How can a helical binder cover hydrophobic side chains on a protein's strands while also satisfying the polar groups and exposed backbone around them? That is the problem this site on a DUF4145 domain-containing protein from Lactobacillaceae poses for an 80-residue minibinder.

Target sequence: MKIGNNYKLWQYTKDIYGGPYTCGYCGNTVTSTIGMALNHHNGSGYVKNDAPYGVFICPTCQLPTAIFPDSEGEVKQVPGAMFGNPVSNAPVDVTEIYDEAREAYSANAFTGVILLGRILLSHVAVSFGAKQGDTFQNHISYLKEHNYITANSTGWVDQIRKYGNQANHKLTINTREEAEKIIKFCEMVLKTNYEYPAIADA

Starting binder: MHFNINAPKGSEEYKEALYEMYDETYREIKDLDDEVNEIESKPKGERTEEEEEERAEKMDRIIELIALFVILAVELIKLN

Modelled complex:
């Protein structure tokens, strides 16, 4: 395990066994062997049949995730699990919006994820030549007409429209599952239009 | 995250104040955890209503402090 050399910061860490978790910063599913135990159960900070307990240092990004039971015994994770994979070779503004959506997901702000997904698709359309300031519908039509998304994506676009209307019109909270679907679609669009073409040209 | 620290962000004074908060937060978590573990040495059915209320209040406080502790750790990592 590689951890930074800041002795003040890491003075409380020990070798502990943590079960697998999804890192709230990098989104990788990881197992950490270094961290700070938050209870004394079995001395490890994590027990297979119990919720994992401790602050675990991600072996990939070196950032701390706290995993602990609340007063009702419900396991919480701070920050929440990140969803969606990073995407390379997208424009900075597109990458920033995508990363904001992933951060909103880890903060359980699922309505925010839905709305950021709509903004993201508009920025993708503009990055490929659509008119800036056009409507979301016209940006989606642009992406379809120029084959940046397929005709088979109509179901996904309709779901994004539906979820956005729920967020604005009915004053309801979107679900985690809806946010996950939007992030997966956005990830696919970004990878097929930016990341994968760049790999082919390398 | 904005911390109520009376020093320029990035200064040595700011960094030391963050470390002080980090250490204090850790110590409070551990003290509360020890107190909760003492209460939990009794099975739930054997605890008085007062003991269970105390345990729940301390657990809620620990949860708040854990969130702060993680935030402080991340900010200190950024400053290094």
């Amino acid at each position: 395990m590689k951890i930074g050399n800041n002795y003040k910061l890491w003075q409380y860490t020990k070798d502990i066994y943590g079960g697998p978790y999804t890192c709230g910063y990098c989104g990788n599913t990881v197992t950490s062997t270094i961290g700070m135990a938050l209870n004394h159960h079995n001395g490890s900070g994590y027990v297979k049949n119990d919720a994992p307990y401790g602050v675990f240092i991600c072996p990939t990004c070196q950032l701390p995730t706290a995993i602990f039971p609340d007063s009702e015994g419900e396991v919480k994770q701070v920050p929440g699990a990140m969803f969606g994979n990073p995407v390379s070779n997208a424009p900075v503004d597109v990458t920033e919006i995508y990363d904001e959506a992933r951060e909103a997901y880890s903060a359980n702000a699922f309505t925010g994820v839905i709305l950021l997904g709509r903004i993201l698709l508009s920025h993708v359309a503009v990055s490929f030549g659509a008119k800036q300031g056009d409507t979301f519908q016209n940006h989606i039509s642009y992406l379809k007409e120029h084959n940046y998304i397929t005709a088979n994506s109509t179901g996904w676009v309709d779901q994004i429209r539906k979820y956005g209307n729920q967020a604005n019109h009915k004053l309801t909270i979107n679900t985690r599952e809806e946010a996950e679907k939007i992030i997966k679609f956005c990830e696919m669009v970004l990878k097929t239009n930016y990341e994968y073409p760049a790999i082919a040209d390398a | 995250m904005h911390f109520n620290i009376n020093a320029p962000k990035g200064s040595e004074e700011y960094k030391e104040a963050l470390y002080e908060m980090y250490d204090e937060t850790y110590r409070e978590i551990k003290d509360l955890d020890d107190e909760v573990n003492e209460i939990e040495s009794k099975p739930k059915g054997e605890r008085t209503e007062e003991e269970e209320e105390e345990r729940a209040e301390k657990m809620d406080r620990i949860i708040e402090l854990i969130a702060l502790f993680v935030i402080l750790a991340v900010e200190l990592i950024k400053l290094n």

All structures and binding effects here are computed rather than measured. Each variant is built on and compared with the reference, the best design so far, and its mutations are kept only if it becomes the new reference. Residues belong to the binder unless marked as the target's.

What does p.Met59Leu/p.Phe69Tyr do in helix 2? Met59 rests against target Pro69 and Ser71, and Phe69 against target Met36 and Val55.

Result: Predicted affinity rises, making this the reference. Leu59 meets target Phe68, Asp70 and Ser71, while Tyr69 keeps the old ring's partners. Branched leucine may fit better beside target Phe68, though neither mutation is tested alone.

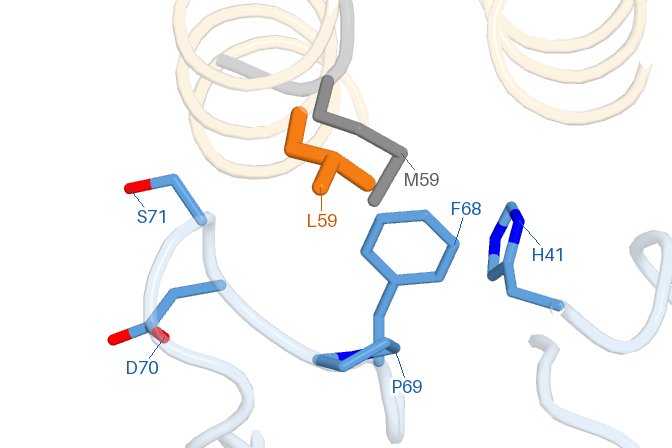
Binder p.Met59Leu (old side chain gray, new orange) beside target Phe68 and Ser71 (blue). Only one of the repeated predictions is pictured each time, with dashes for its possible hydrogen bonds; the text counts only contacts that most of the models share.

How does p.Glu16Gln/p.Glu40Asn/p.Ala56Gly fare? In helix 1, Glu16 forms a salt bridge with target Lys8 and Glu40 hydrogen-bonds to target His41. In helix 2, Ala56 grazes target Ser71.

Result: Predicted affinity falls sharply. Both polar links disappear, Asn40 only brushes target Gly43, and Leu59 loses its packing. Glycine may also loosen helix 2.

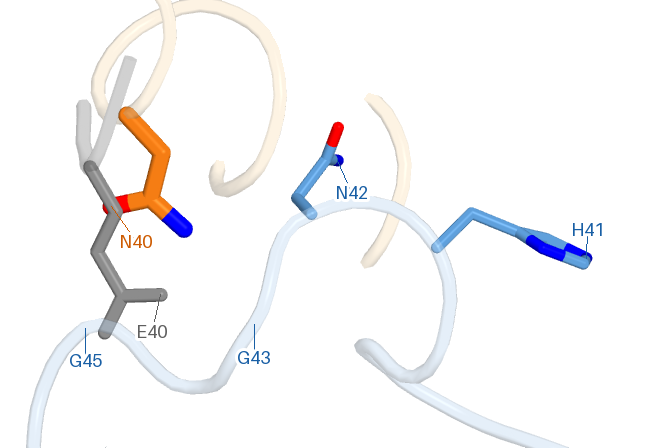
Binder p.Glu40Asn near target His41 and Gly43.

What follows from p.Glu16Lys/p.Val70Met? Glu16 pairs with target Lys8, and Val70 in helix 2 touches target Pro64.

Result: The pair is predicted to destabilize the complex greatly. Met70 reaches further, to target Val55, Thr65 and Ala66, but Lys16 has no steady partner. Charge repulsion or crowding may outweigh the added packing.

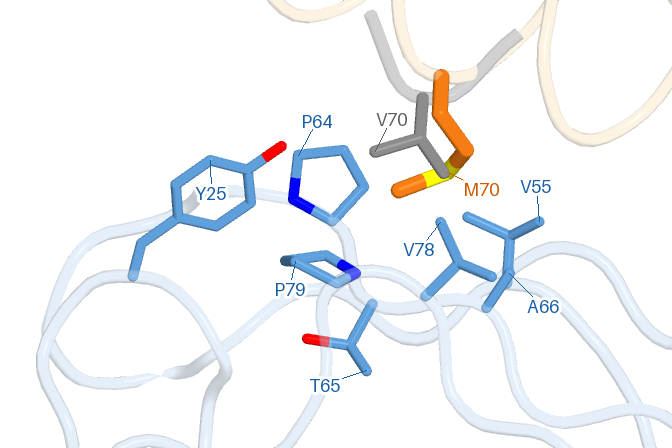
Binder p.Val70Met among target Val55, Pro64 and Ala66.

What about p.Glu16Tyr/p.Leu59Asn/p.Ala67Glu? Glu16 pairs with target Lys8, Leu59 lies against target Phe68, and Ala67 skims target Val78.

Result: These mutations are predicted to diminish binding. Asn59 hydrogen-bonds to target His40 and Glu67 contacts target Val78, apparently poor compensation for the lost salt bridge and leucine packing.

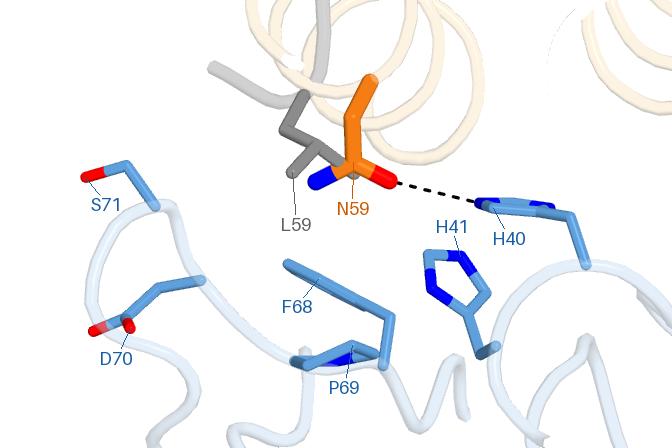
Binder p.Leu59Asn with target His40 and Phe68.

How does the complex respond to p.Asp33Pro/p.Ile62Leu/p.Val74Phe? Asp33 hydrogen-bonds to the backbone of target Asn39, Ile62 touches target Phe68, and Val74 meets target Tyr25 and Pro64.

Result: Predicted affinity falls steeply, and the binder cannot be placed reliably. Proline may disrupt helix 1, and phenylalanine may be too bulky.

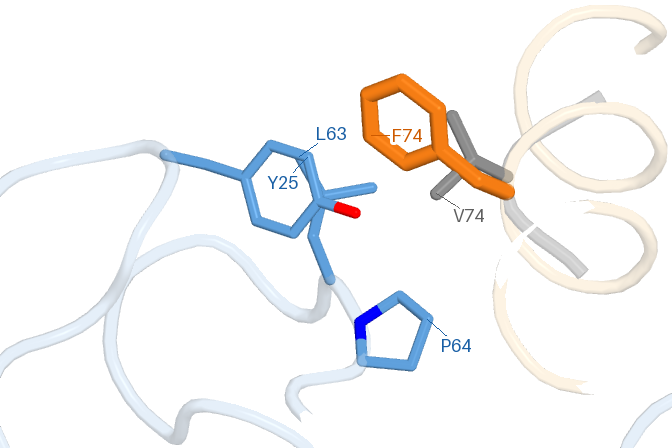
Binder p.Val74Phe, overlaid on the reference pose, near target Tyr25 and Pro64.

What happens with p.Glu16Asn/p.Leu59Glu? The outgoing residues contact target Lys8 and Phe68, respectively.

Result: Predicted affinity falls. The salt bridge goes, and Glu59 only grazes target His40 and Pro69. A carboxylate is probably ill suited beside target Phe68 and the acidic target Asp70.

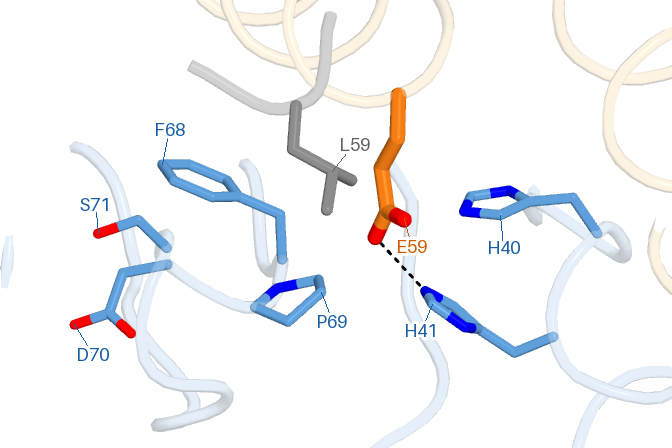
Binder p.Leu59Glu beside target His40, Phe68 and Asp70.

What does p.Ala56Leu/p.Ile66Thr/p.Ala67Leu change along helix 2? Ile66 nestles among target Leu38, Ala66 and Phe68, while the alanines lightly touch target Ser71 and Val78.

Result: The variant is predicted to destabilize the complex. The binder shifts, with Leu67 against target Phe68 and Val78 and Thr66 retaining only target Leu38. The added bulk seemingly cannot replace isoleucine's fit.

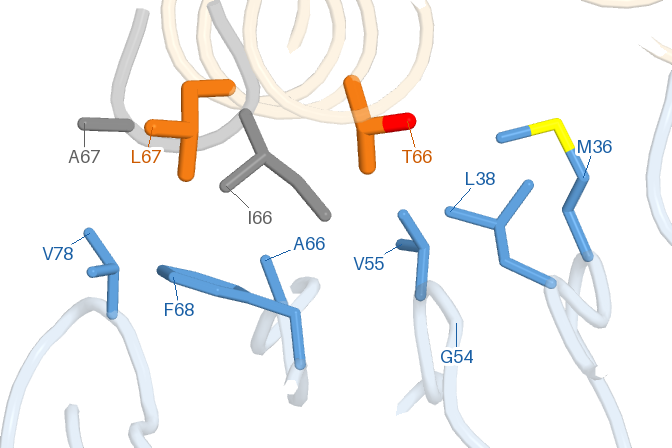
Binder p.Ile66Thr/p.Ala67Leu with target Leu38, Phe68 and Val78.

Where does p.Tyr22Pro/p.Asp33Asn/p.Tyr69Phe lead? Tyr22 and Asp33 hydrogen-bond to the target backbone at Leu9 and Asn39, and Tyr69 covers target Met36 and Val55.

Result: Predicted affinity falls a long way. Both backbone bonds vanish, although Asn33 finds target His40 and Phe69 adds target Trp10. Proline lacks tyrosine's hydroxyl and probably distorts helix 1.

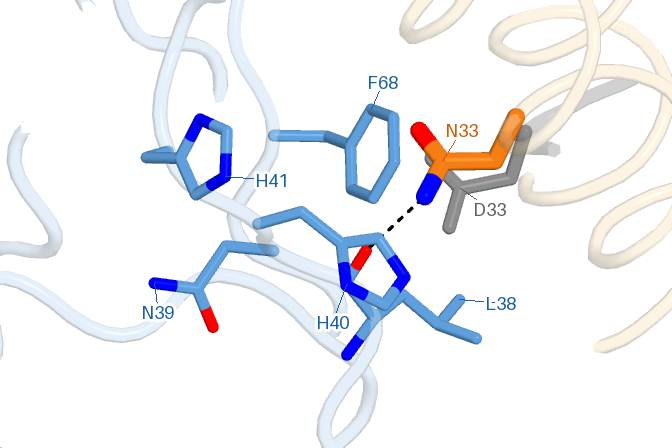
Binder p.Asp33Asn near target Asn39 and His40.

What is the effect of p.Tyr19Trp/p.Lys30Ile/p.Leu76Arg? Tyr19 hydrogen-bonds to target Asn6 and Lys30 to the backbone of target Ala37, while Leu76 leans on target Leu9.

Result: The set is predicted to diminish binding. Arg76 bonds to the backbone of target Leu9, but Tyr22 loses its hold there, and Trp19 and Ile30 make only glancing contact. Helix 1 appears less well anchored.

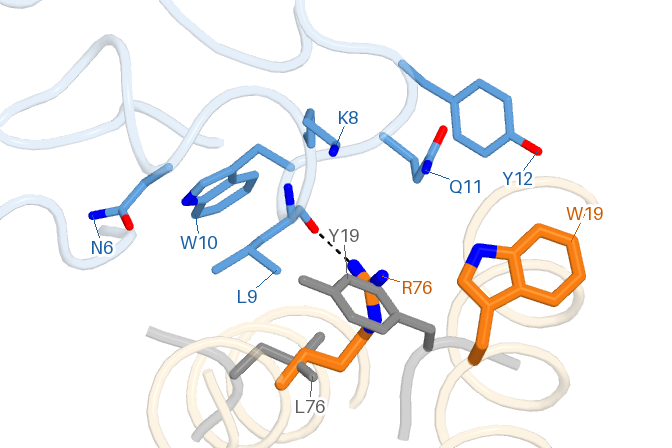
Binder p.Tyr19Trp/p.Leu76Arg around target Asn6, Leu9 and Tyr12.

How does p.Ile66Lys/p.Ile77Thr compare? Ile66 contacts target Leu38, Ala66 and Phe68, and Ile77 contacts target Ile3, Leu9, Trp10 and Leu63.

Result: There is a large fall in predicted affinity, with no dependable binding geometry. Burying charged or polar groups in these hydrophobic patches is probably costly.

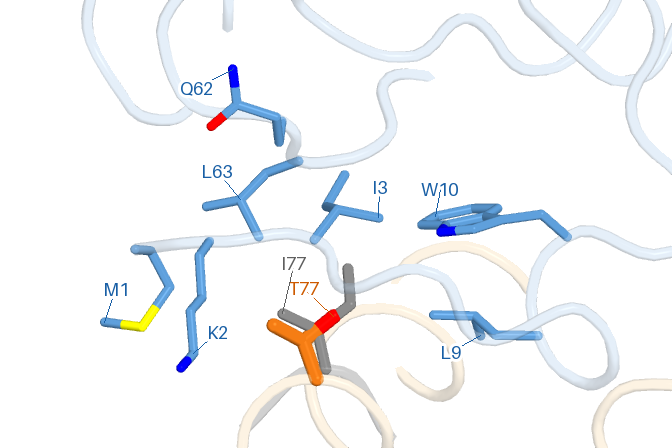
Binder p.Ile77Thr, overlaid on the reference pose, beside target Leu9, Trp10 and Leu63.

What comes of p.Arg27Tyr/p.Glu40His/p.Val74Gly? Arg27 brushes target Tyr12, Glu40 bonds to target His41, and Val74 sits against target Tyr25 and Pro64.

Result: The mutations are predicted to destabilize the complex severely, leaving its arrangement uncertain. Losing valine's packing or glutamate's hydrogen bond could contribute.

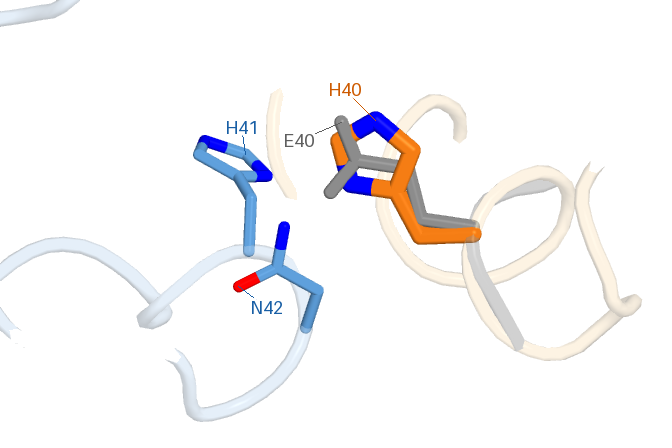
Binder p.Glu40His, overlaid on the reference pose, near target His41 and Asn42.

What does p.Ile62Val/p.Ile63Leu/p.Ala73Lys do in helix 2? Both isoleucines touch target Phe68, while Ala73 scarcely reaches target Leu9 and Pro64.

Result: This variant is predicted to boost binding and becomes the reference. Val62 and Leu63 keep target Phe68, and Leu63 adds target Asp70. Lys73 lies along target Trp10 and Pro64 and hydrogen-bonds to the backbone of target Leu9. Its nonpolar stem and polar tip plausibly suit this spot, though its contribution is not isolated.

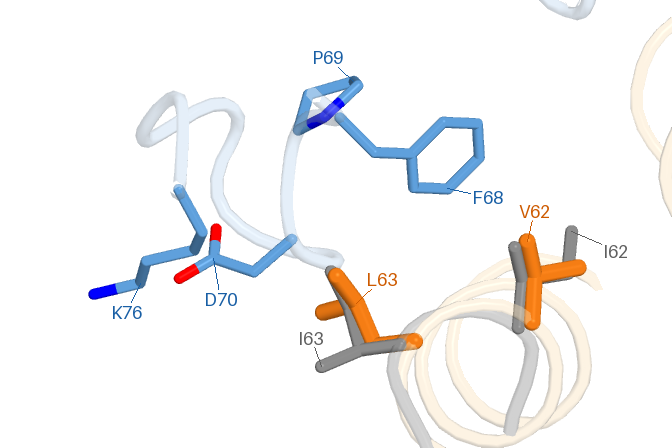
Binder p.Ile62Val/p.Ile63Leu with target Phe68, Asp70 and Lys76.

How does p.Arg27Lys/p.Leu59Glu fare? Arg27 skims target Tyr12, and Leu59 now contacts target His40, Phe68 and Ser71.

Result: Predicted affinity falls sharply, and no trustworthy pose emerges to explain why. Charge at position 59 is again a suspect.

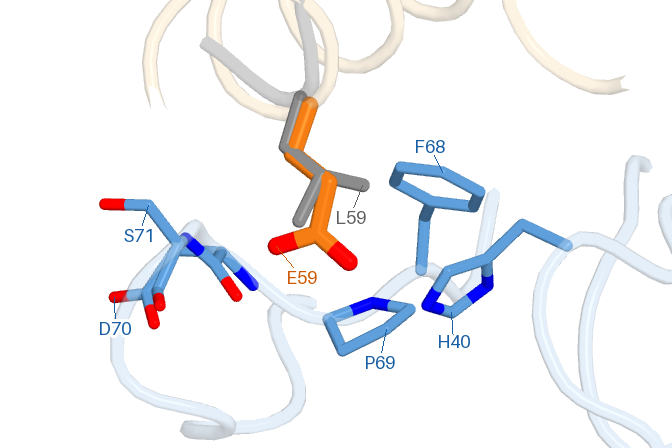
Binder p.Leu59Glu, overlaid on the reference pose, near target His40 and Phe68.

What happens with p.Arg27His/p.Asn37Leu/p.Glu53Ala? In helix 1, Arg27 grazes target Tyr12 and Asn37 touches target His40. Glu53 in helix 2 has no steady target partner.

Result: The trio is predicted to stabilize the complex and becomes the reference. His27 settles against target Tyr12 and Leu37 against target Asn39, while Ala53 makes no lasting contact. Asp33 gains hydrogen bonds to target Asn39, suggesting a closer fit to that loop.

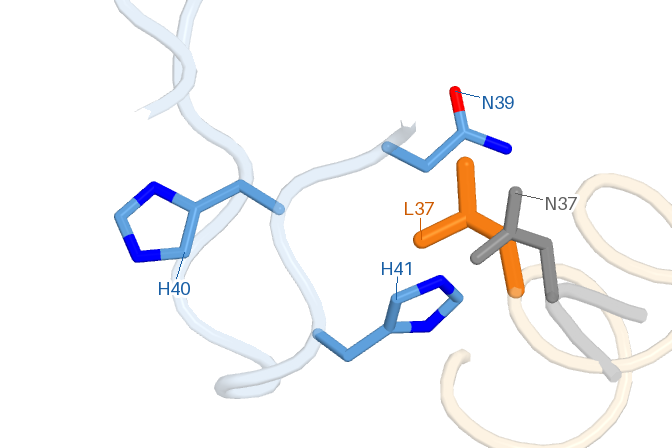
Binder p.Asn37Leu beside target Asn39, His40 and His41.

What about p.Tyr22Ile/p.Asp33Asn/p.Lys73Ala? Tyr22 and Lys73 both bond to the backbone of target Leu9, and Asp33 to target Asn39 and His41.

Result: The changes are predicted to diminish binding greatly. Ile22 and Ala73 touch target Leu9 without bonding to it, and Asn33 holds only the backbone of target Asn39. The thinner hydrogen-bond network is a likely cause.

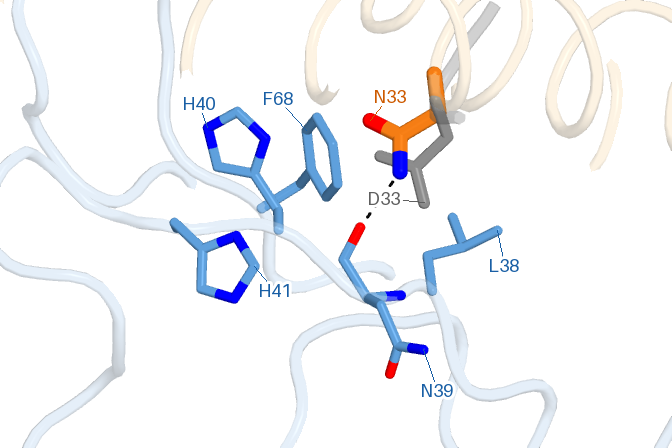
Binder p.Asp33Asn with target Asn39 and His41.

What follows from p.Tyr19Arg/p.Leu37Met/p.Ala67Leu? Tyr19 contacts target Asn6, Lys8 and Leu9, Leu37 meets target Asn39, and Ala67 brushes target Val78.

Result: Predicted affinity falls steeply. Met37 keeps its partner, Leu67 rests on target Val78, and Arg19 bonds to the backbone of target Lys8. Neither Arg19 nor Tyr22 now holds target Leu9, which may explain the loss.

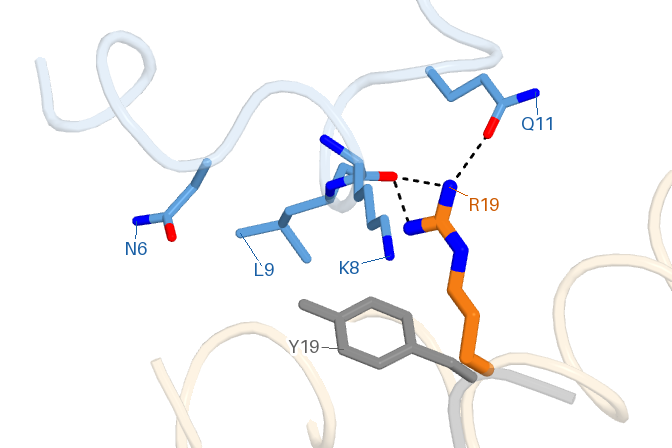
Binder p.Tyr19Arg near target Asn6, Lys8 and Leu9.

The best design overall carries p.Arg27His/p.Asn37Leu/p.Glu53Ala/p.Met59Leu/p.Ile62Val/p.Ile63Leu/p.Phe69Tyr/p.Ala73Lys. Its predicted affinity is far above that of the starting binder, and its interface is modelled with confidence.

Final binder: MHFNINAPKGSEEYKEALYEMYDETYHEIKDLDDEVLEIESKPKGERTEEEEAERAEKLDRVLELIALYVILKVELIKLN

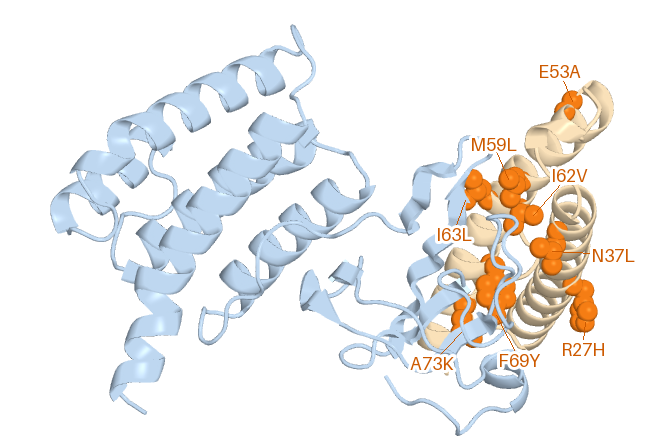
The final complex, with the target pale blue, the binder pale orange and mutated side chains as orange spheres.

The predictions favor branched hydrophobic side chains along helix 2: Leu59, Val62, Leu63 and Ile66 around target Phe68, Val74 against target Pro64, and Ile77 against target Leu9 and Trp10. They favor rings at Tyr19, Tyr22 and His27 along the target stretch from Asn6 to Tyr12, and at Tyr69 over target Met36 and Val55. Polar groups are preferred where they find partners: Tyr22 and Lys73 at the backbone of target Leu9, Lys30 at that of target Ala37, and Asp33 and Glu40 at the target loop bearing Asn39 and His41.

Because mutations always come in groups, the warnings are tentative. The predictions argue against proline or glycine in the helices, polar replacements at binder positions 59, 66 and 77, and extra bulk at 67. Every variant replacing Glu16 also loses ground, although its salt bridge is absent from the final model.